# Side-chain swaps in a minibinder for elongation factor P hydroxylase

A tryptophan sits in a loop of the gammaproteobacterial elongation factor P hydroxylase, among other aromatic residues and near helices rich in charged side chains. This surface was the target of a helical minibinder of 74 residues.

Target sequence: MNARFLEKTFHDVFFSAYNTVLKGGFEEPFYLAQDPQGISQIQYRYDYPSSALHEVSHWCVAGPQRRQQDDFGYWYAEDGRSLEQQKEFEKFEVQPQAYECLLHWSCGMRFDVSVDNLALPDYDASPFRNAVLQRALELIENGIPERVLAYATALYVNHYQAPAASLLSHLRECHENYCR

Starting binder: MSLTEELKEELISLLKEFRKWVDDPKKIRYFKFFKKEVETSEDDSELKDYAYDAIGFLEAILSIIKKRREEEEQ

In silico complex, binder last:
């Protein structure tokens, strides 16, 4: 997967309505609410497609007021989280990583959850992964939020050259295959 | 009162309770803006998505409350 494809698709879907760009080349991810030209930037790490989709997913959780704030996310410790802090982090991450799961599958990327904690090398992520996959299924069956759906649809149509109407059946197949 | 208005009122009440348990200025600002998003929403689907987001925060806030009670008992 090419990160430039993700950027171009993001801009085609969202730039006109949200005045927001997806931009790589950064050492660390960051949401910049307003650059000097008045444009919002979703900044992702280097040229990594998974970093781009991870940041877009968090952007999709945030409503209009939270999107007015730089780095609008996170009240948990960076890395080195204790076991208890890790469980707390995971509660906040279920929704955005469920969005990320759908976006990965919409453009042919493999998905697994992001734990991001080197302090816990033997950590069992299975309960978190199961919660994320359960939430992803609920979204597929009950309704995908507008921005996630718009981006997933554009990624799917552009990547698979397929009709938009087949997106949901494609996502159901991905979910079934993952959970086998 | 409509189900949409009932859901909105419950979410606003929940987010007000969350704010009481956080003392970090960045987290206080986060909940302030999140509450504003709920207040200004007129879409059932959007409010449902905010409810899912709030459930994650409920779990985290309960953990903070438990830690503070344990510290007070020591």
């Amino acid at each position: 997967m090419n990160a430039r494809f993700l950027e171009k698709t993001f801009h085609d879907v969202f730039f006109s309505a949200y005045n927001t760009v997806l931009k790589g080349g950064f050492e660390e991810p960051f949401y910049l609410a307003q650059d000097p030209q008045g444009i919002s930037q979703i900044q992702y790490r280097y040229d990594y497609p998974s970093s781009a989709l991870h940041e877009v997913s968090h952007w999709c959780v945030a409503g209009p007021q939270r999107r007015q704030q730089d780095d609008f996310g996170y009240w948990y410790a960076e890395d080195g989280r204790s076991l208890e802090q890790q469980k707390e982090f995971e509660k906040f991450e279920v929704q955005p990583q469920a969005y990320e799961c759908l976006l990965h599958w919409s453009c042919g990327m493999r998905f697994d959850v992001s734990v991001d904690n080197l302090a816990l090398p033997d950590y069992d992520a299975s309960p978190f992964r199961n919660a994320v996959l359960q939430r992803a299924l609920e979204l597929i069956e009950n309704g995908i939020p507008e921005r996630v759906l718009a981006y997933a649809t554009a990624l799917y149509v552009n990547h698979y050259q397929a009709p938009a109407a087949s997106l949901l059946s494609h996502l159901r197949e991905c979910h079934e295959n993952y959970c086998r | 009162m409509s189900l949409t208005e009932e859901l909105k009122e419950e979410l606003i009440s929940l987010l007000k309770e969350f704010r009481k348990w956080v003392d970090d200025p960045k987290k206080i600002r986060y909940f302030k803006f999140f509450k504003k998003e709920v207040e200004t929403s007129e879409d059932d689907s959007e409010l449902k998505d905010y409810a899912y987001d709030a459930i994650g925060f409920l779990e985290a806030i309960l953990s903070i409350i438990k830690k503070r009670r344990e510290e007070e008992e020591q």

All structures, and all judgments of whether binding rose or fell, were computed rather than measured. Each step swapped binder residues in the working design, the best obtained up to that point. The starting binder could not be placed reliably on the target.

## Binder helices 2 and 3

Step 1 combined K27R and R29Y in helix 2 with E59I in helix 3, and was predicted to be unfavorable for binding. Neither version settled on the target, so no contact could explain the difference. The starting sequence stayed.

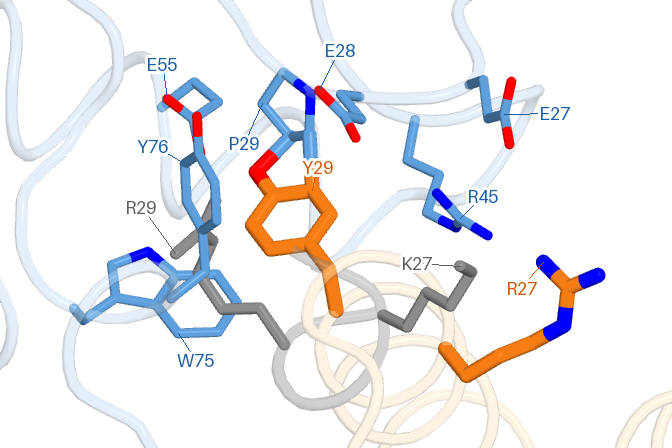
R29Y and K27R near target E28, W75 and Y76, with the old binder laid onto the new pose (old side chains gray, new ones orange, target residues blue). These views use one predicted model apiece and draw its polar contacts as dashes; the description keeps to bonds found in a majority of the models.

In step 2, A60Y and K67Y gave lower predicted affinity than the working design. Both put large aromatic rings on helix 3, but the binding position remained uncertain and the cause could not be traced. Both were discarded.

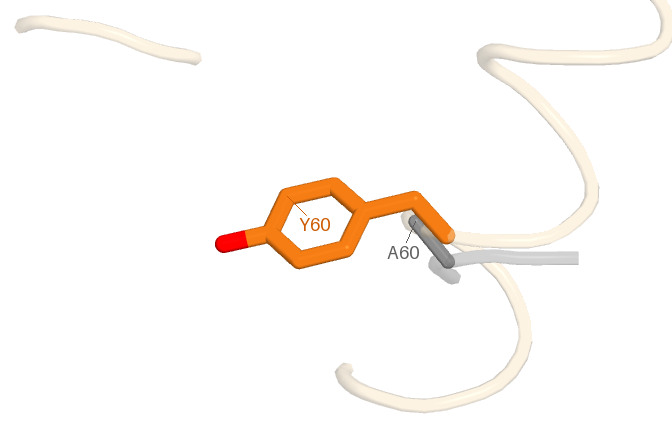
A60Y, with the old binder laid onto the new pose and no target residue close enough to draw.

Once K67R was made alone in step 3, the modelled interaction was strengthened. The binder now had a defined position, with its R67 lying against target E84 and forming a salt bridge to target E88. Arginine's broad, charged tip may have suited this acidic patch better than lysine's. This variant became the working design.

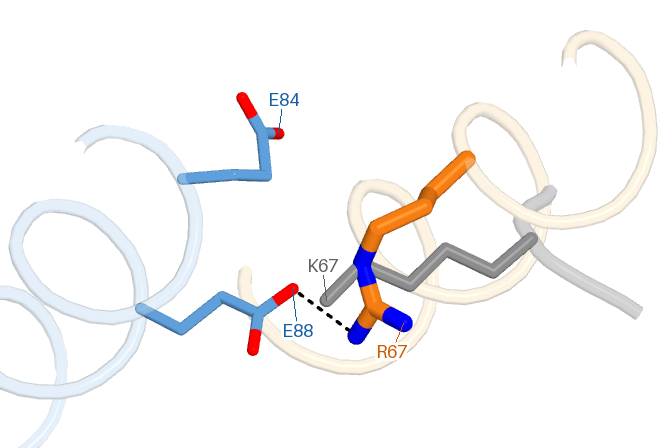
K67R beside target E84 and E88.

## Around target R66, W75 and R135

Step 4 tried F34N and D49N, and the computed verdict was a large loss. Binder F34 had rested against target R66, and binder D49 against target P145; the variant had no dependable placement. Losing an aromatic surface beside arginine, a negative charge, or both could have been responsible. Neither swap was kept.

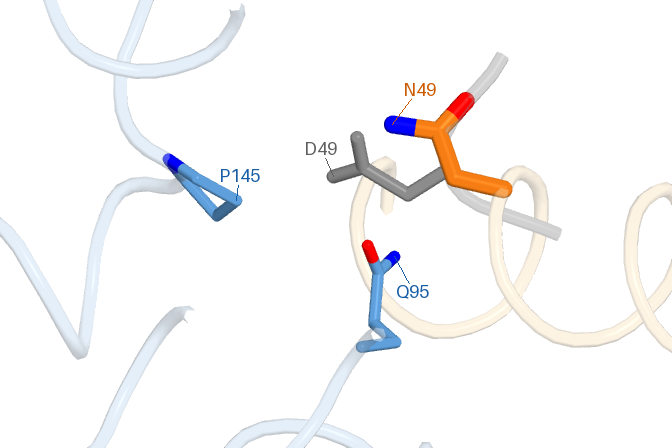
D49N near target Q95 and P145, with the variant laid onto the earlier pose.

The step 5 variant, F31W with Y50D and Y52F, was expected to come out far behind the working design. Binder F31 had contacted target W75, binder Y50 had grazed target G63, P64 and R66, and binder Y52 had leaned on target R135. With all these rings altered, the binding position became uncertain, and no single swap could be blamed. The set was dropped.

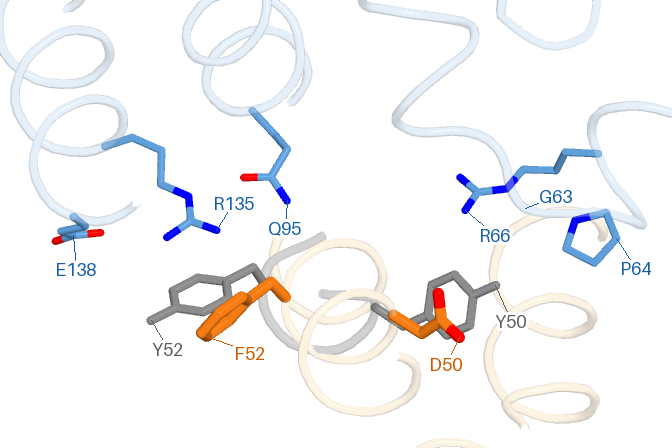
Y52F and Y50D near target G63, P64, R66, Q95 and R135, with the variant laid onto the earlier pose.

With F31M and K48V in step 6, the complex was predicted to bind far less tightly, and the swaps were rejected. Again the binder could not be placed. Its K48 had only brushed target N142, whereas its F31 had lain against target W75. Both failures involving position 31 were consistent with a preference for phenylalanine, though neither isolated it.

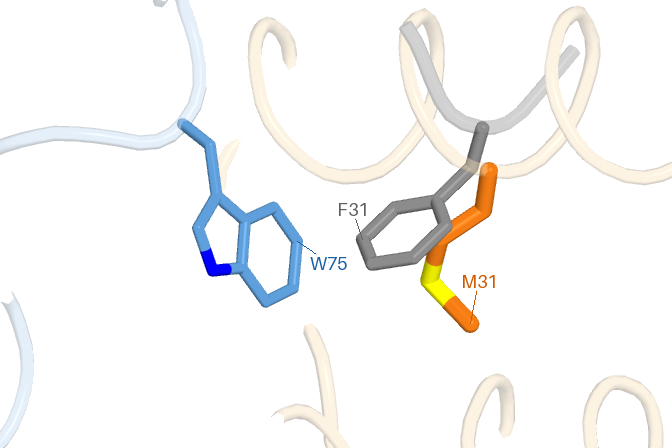
F31M beside target W75.

In step 7, K27Y with D49K was computed to be highly unfavorable and was not retained. The contacts of binder K27 with target W75 and binder D49 with target P145 gave way to an unresolved arrangement. Reversing the charge at position 49, on the side facing target R135, might have caused repulsion, but the bulky tyrosine could also have interfered.

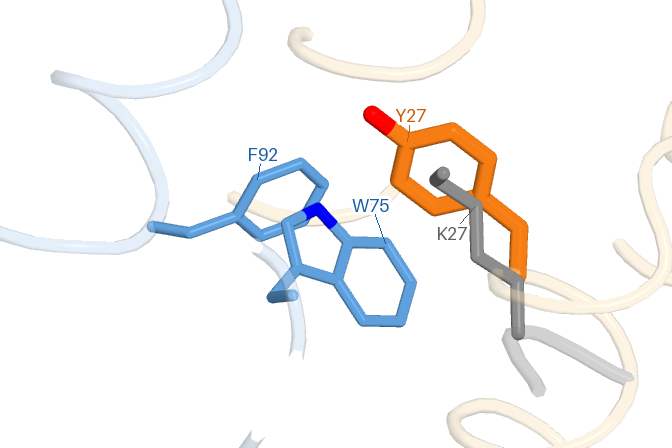
K27Y near target W75 and F92, with the variant laid onto the earlier pose.

Step 8 paired E37D with Y52F, and predicted affinity was higher. The shorter binder D37 kept the salt bridge to target R66 and hydrogen bonds to the backbone of target G63 and Q65, while giving up the R66 backbone bond and contact with P64. Binder F52, lacking tyrosine's hydroxyl, extended its packing from target R135 to V94 and Q95. Binder D49 also gained a salt bridge to target R135 and a backbone hydrogen bond to target Q95. Helix 3 may have seated more closely, although credit could not be divided. Both swaps were carried forward.

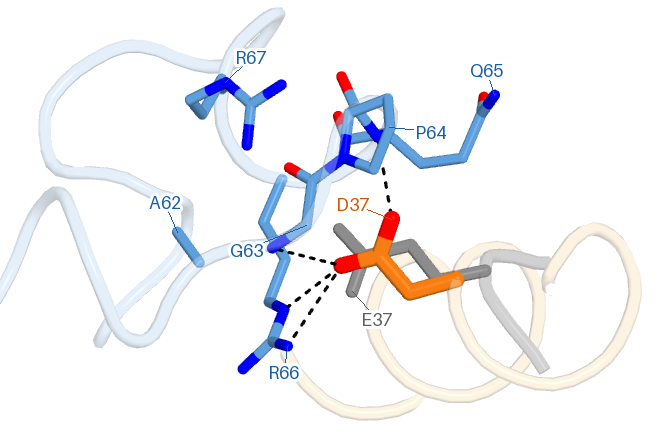
E37D beside target G63, P64, Q65 and R66.

## Around target E88

After K35R and R67V were introduced in step 9, the predicted interaction was strengthened. Binder position 35 made no lasting target contact either way, and V67 lost arginine's salt bridge to target E88. Binder F57 and S63 also lost their packing against target W75 and E88, respectively. Binder K27 took over the pairing with target E88, which may have compensated, but the contacts did not explain the improvement. Both swaps entered the working design.

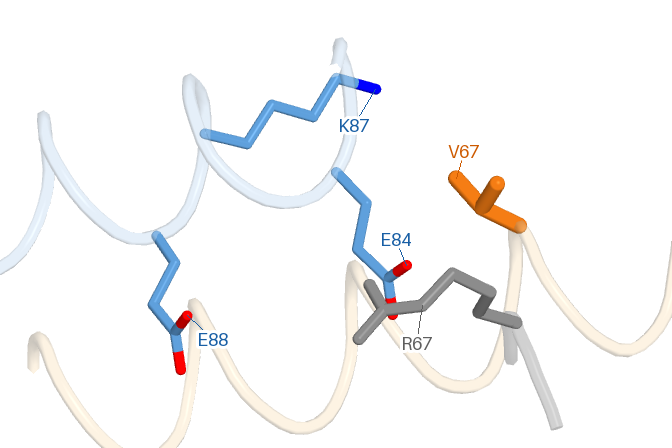
R67V near target E84, K87 and E88.

Step 10 combined K27A, A60V and V67R for a computed gain. Binder A27 still touched target W75 but could not pair with target E88, a role that the restored R67 resumed. Where binder A60 had only skimmed target E88 and K91, V60 packed against both and reached F92, plausibly filling space with its branched side chain. Binder S63 gained a hydrogen bond and packing with target E88. The swaps were adopted together, with their separate contributions unknown.

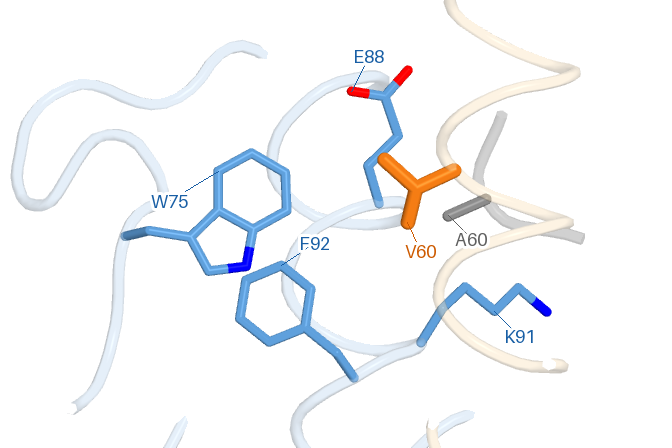
A60V among target W75, E88, K91 and F92.

## Across the site, from target Q65 to Q95

F33T, alone in step 11, was expected to fall behind the working design. Binder T33 contacted the same target residues as the phenylalanine, Q65, R66 and Q69, and binder Y30 even gained contact with target F72. A flat ring probably covered these long side chains better than a small polar group did. Binder F33 was retained.

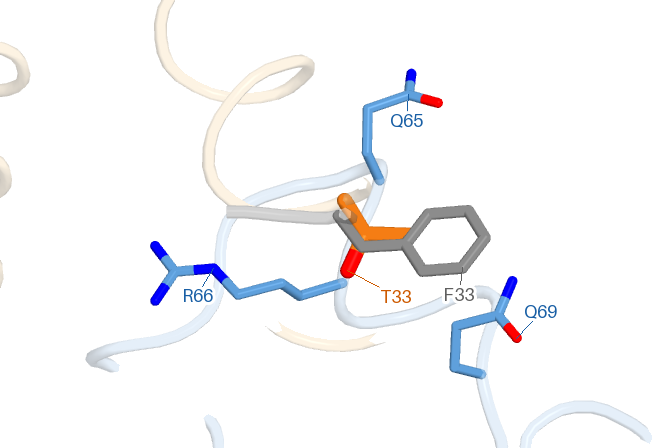
F33T beside target Q65, R66 and Q69.

The complex carrying E17D and Y30E in step 12 was modelled as binding far less tightly, and had no well-defined geometry. Binder E17, in helix 1, had made no persistent target contact. Binder Y30 had hydrogen-bonded to target R66 and packed against both R66 and W75, making its loss the likelier cause. Both swaps were set aside.

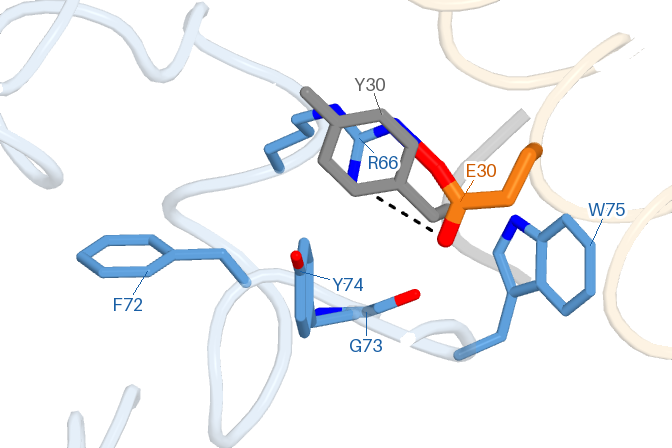
Y30E near target R66, F72, Y74 and W75.

In step 13, F33L with D53H was predicted to be very unfavorable and was declined. Binder L33 kept the same neighbors as the phenylalanine. Binder H53, however, lost aspartate's hydrogen bond and packing with target Q95 and lay against V61 and F92 instead. Binder D37 also stopped packing against target R66. The new nonpolar contacts apparently did not make up for these losses.

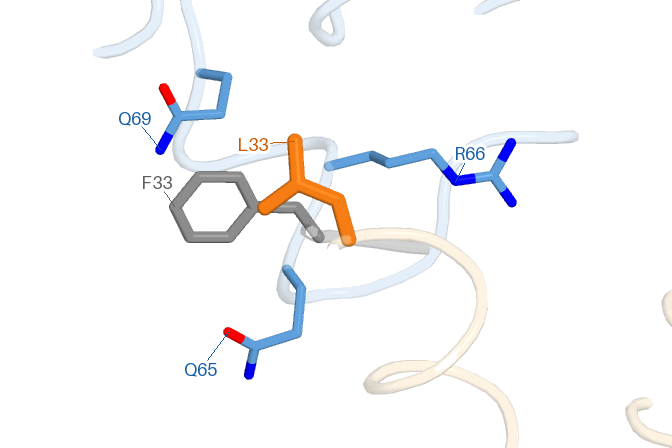
F33L beside target Q65, R66 and Q69.

Step 14, S63G with I64W, yielded lower computed affinity. Binder W64 reached target W75, whereas the isoleucine had only grazed E88, and binder Y30 gained contact with target F92. Binder G63, though, could not keep serine's hydrogen bond to target E88, and binder D53 lost its packing with target Q95. Glycine may also have loosened the helix. The working design was unchanged.

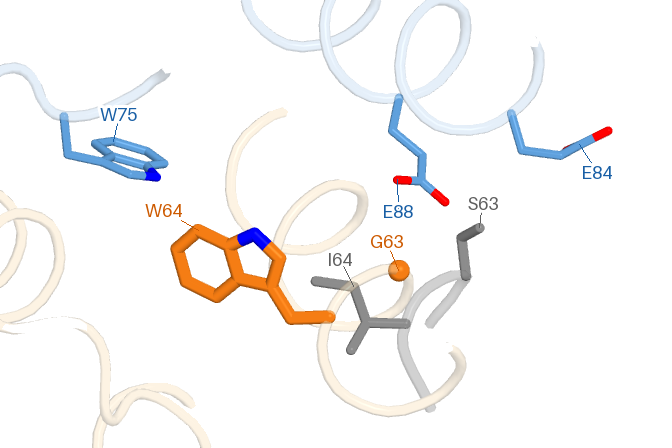
S63G and I64W near target W75, E84 and E88.

When Y30E and D53H were combined in step 15, the modelled interaction was severely undermined. The binder lost its defined placement, so its hydrogen bonds from Y30 to target R66 and from D53 to target Q95 had no identifiable replacements. This echoed steps 12 and 13 without separating the swaps, and neither was adopted.

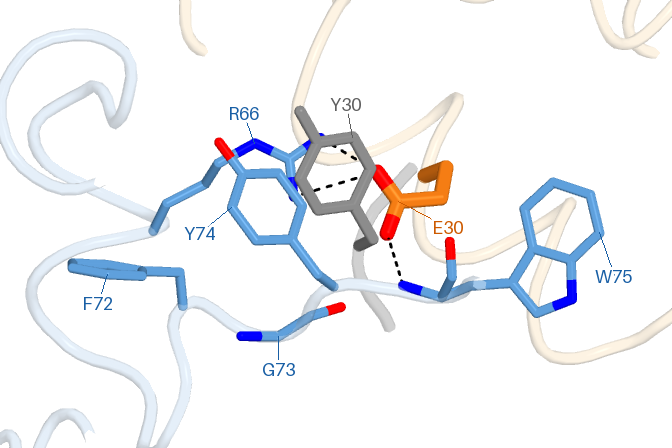
Y30E near target R66, F72, Y74 and W75.

Step 16 tried F33L with K36L, and the prediction was a loss. Binder L36 touched target Q65 as the lysine had, but binder L33 and D37 both lost packing against target R66. Leucine may have been a poor substitute for a ring here. The milder decline than in step 13 hinted that D53H had contributed to that earlier result. These swaps were also discarded.

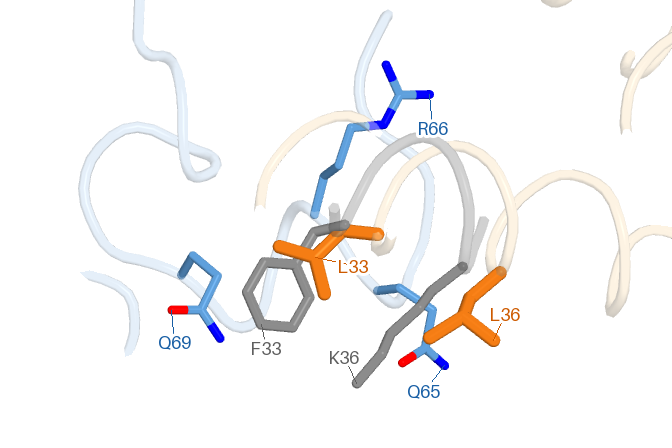
F33L and K36L beside target Q65, R66 and Q69.

In step 17, Y30E, D49N and D53H were together expected to finish far behind the working design. Binder E30 formed a salt bridge with target R66 and still touched W75, but no longer packed against R66. Binder N49 traded the salt bridge to target R135 for hydrogen bonds to R135 and Q95. Binder H53 contacted target V61, F92 and Q95 without aspartate's hydrogen bond. Despite new packing elsewhere, binder D37 lost its bonds to the backbone of target G63 and Q65, suggesting that helix 2 had shifted. None was kept.

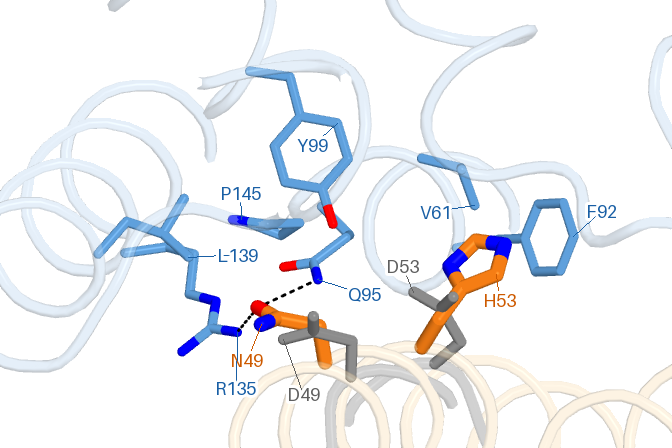
D49N and D53H among target V61, F92, Q95, R135 and P145.

## The assembled interface

The step 10 design was the best overall, with a confidently modelled interface and far better predicted binding than the start. It carried K27A, K35R, E37D, Y52F, A60V and K67R.

Final binder: MSLTEELKEELISLLKEFRKWVDDPKAIRYFKFFRKDVETSEDDSELKDYAFDAIGFLEVILSIIKRRREEEEQ

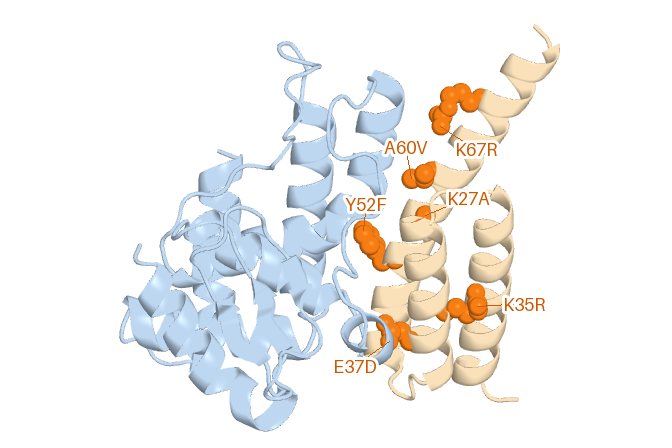
The final complex, with the target pale blue, the binder pale orange and side chains differing from the start as orange spheres.

On binder helix 2, the predictions favored aromatic side chains, Y30, F31, F33 and F34, against target W75 and the Q65, R66 and Q69 patch. They also favored a short acid at binder position 37, engaging target R66 and the nearby backbone.

On helix 3, they favored aspartates at 49 and 53 facing target R135 and Q95, and nonpolar F52 and V60 against target V94 and F92, respectively. Target E88 was best served by a hydrogen-bonding serine at binder position 63 and a positive partner, here binder R67.

The predictions argued against trading the helix 2 rings for polar or aliphatic side chains, replacing binder D49 or D53, or putting glycine at 63. Most of these preferences came from combined swaps; only the advantages of arginine over lysine at 67 and phenylalanine over threonine at 33 were isolated.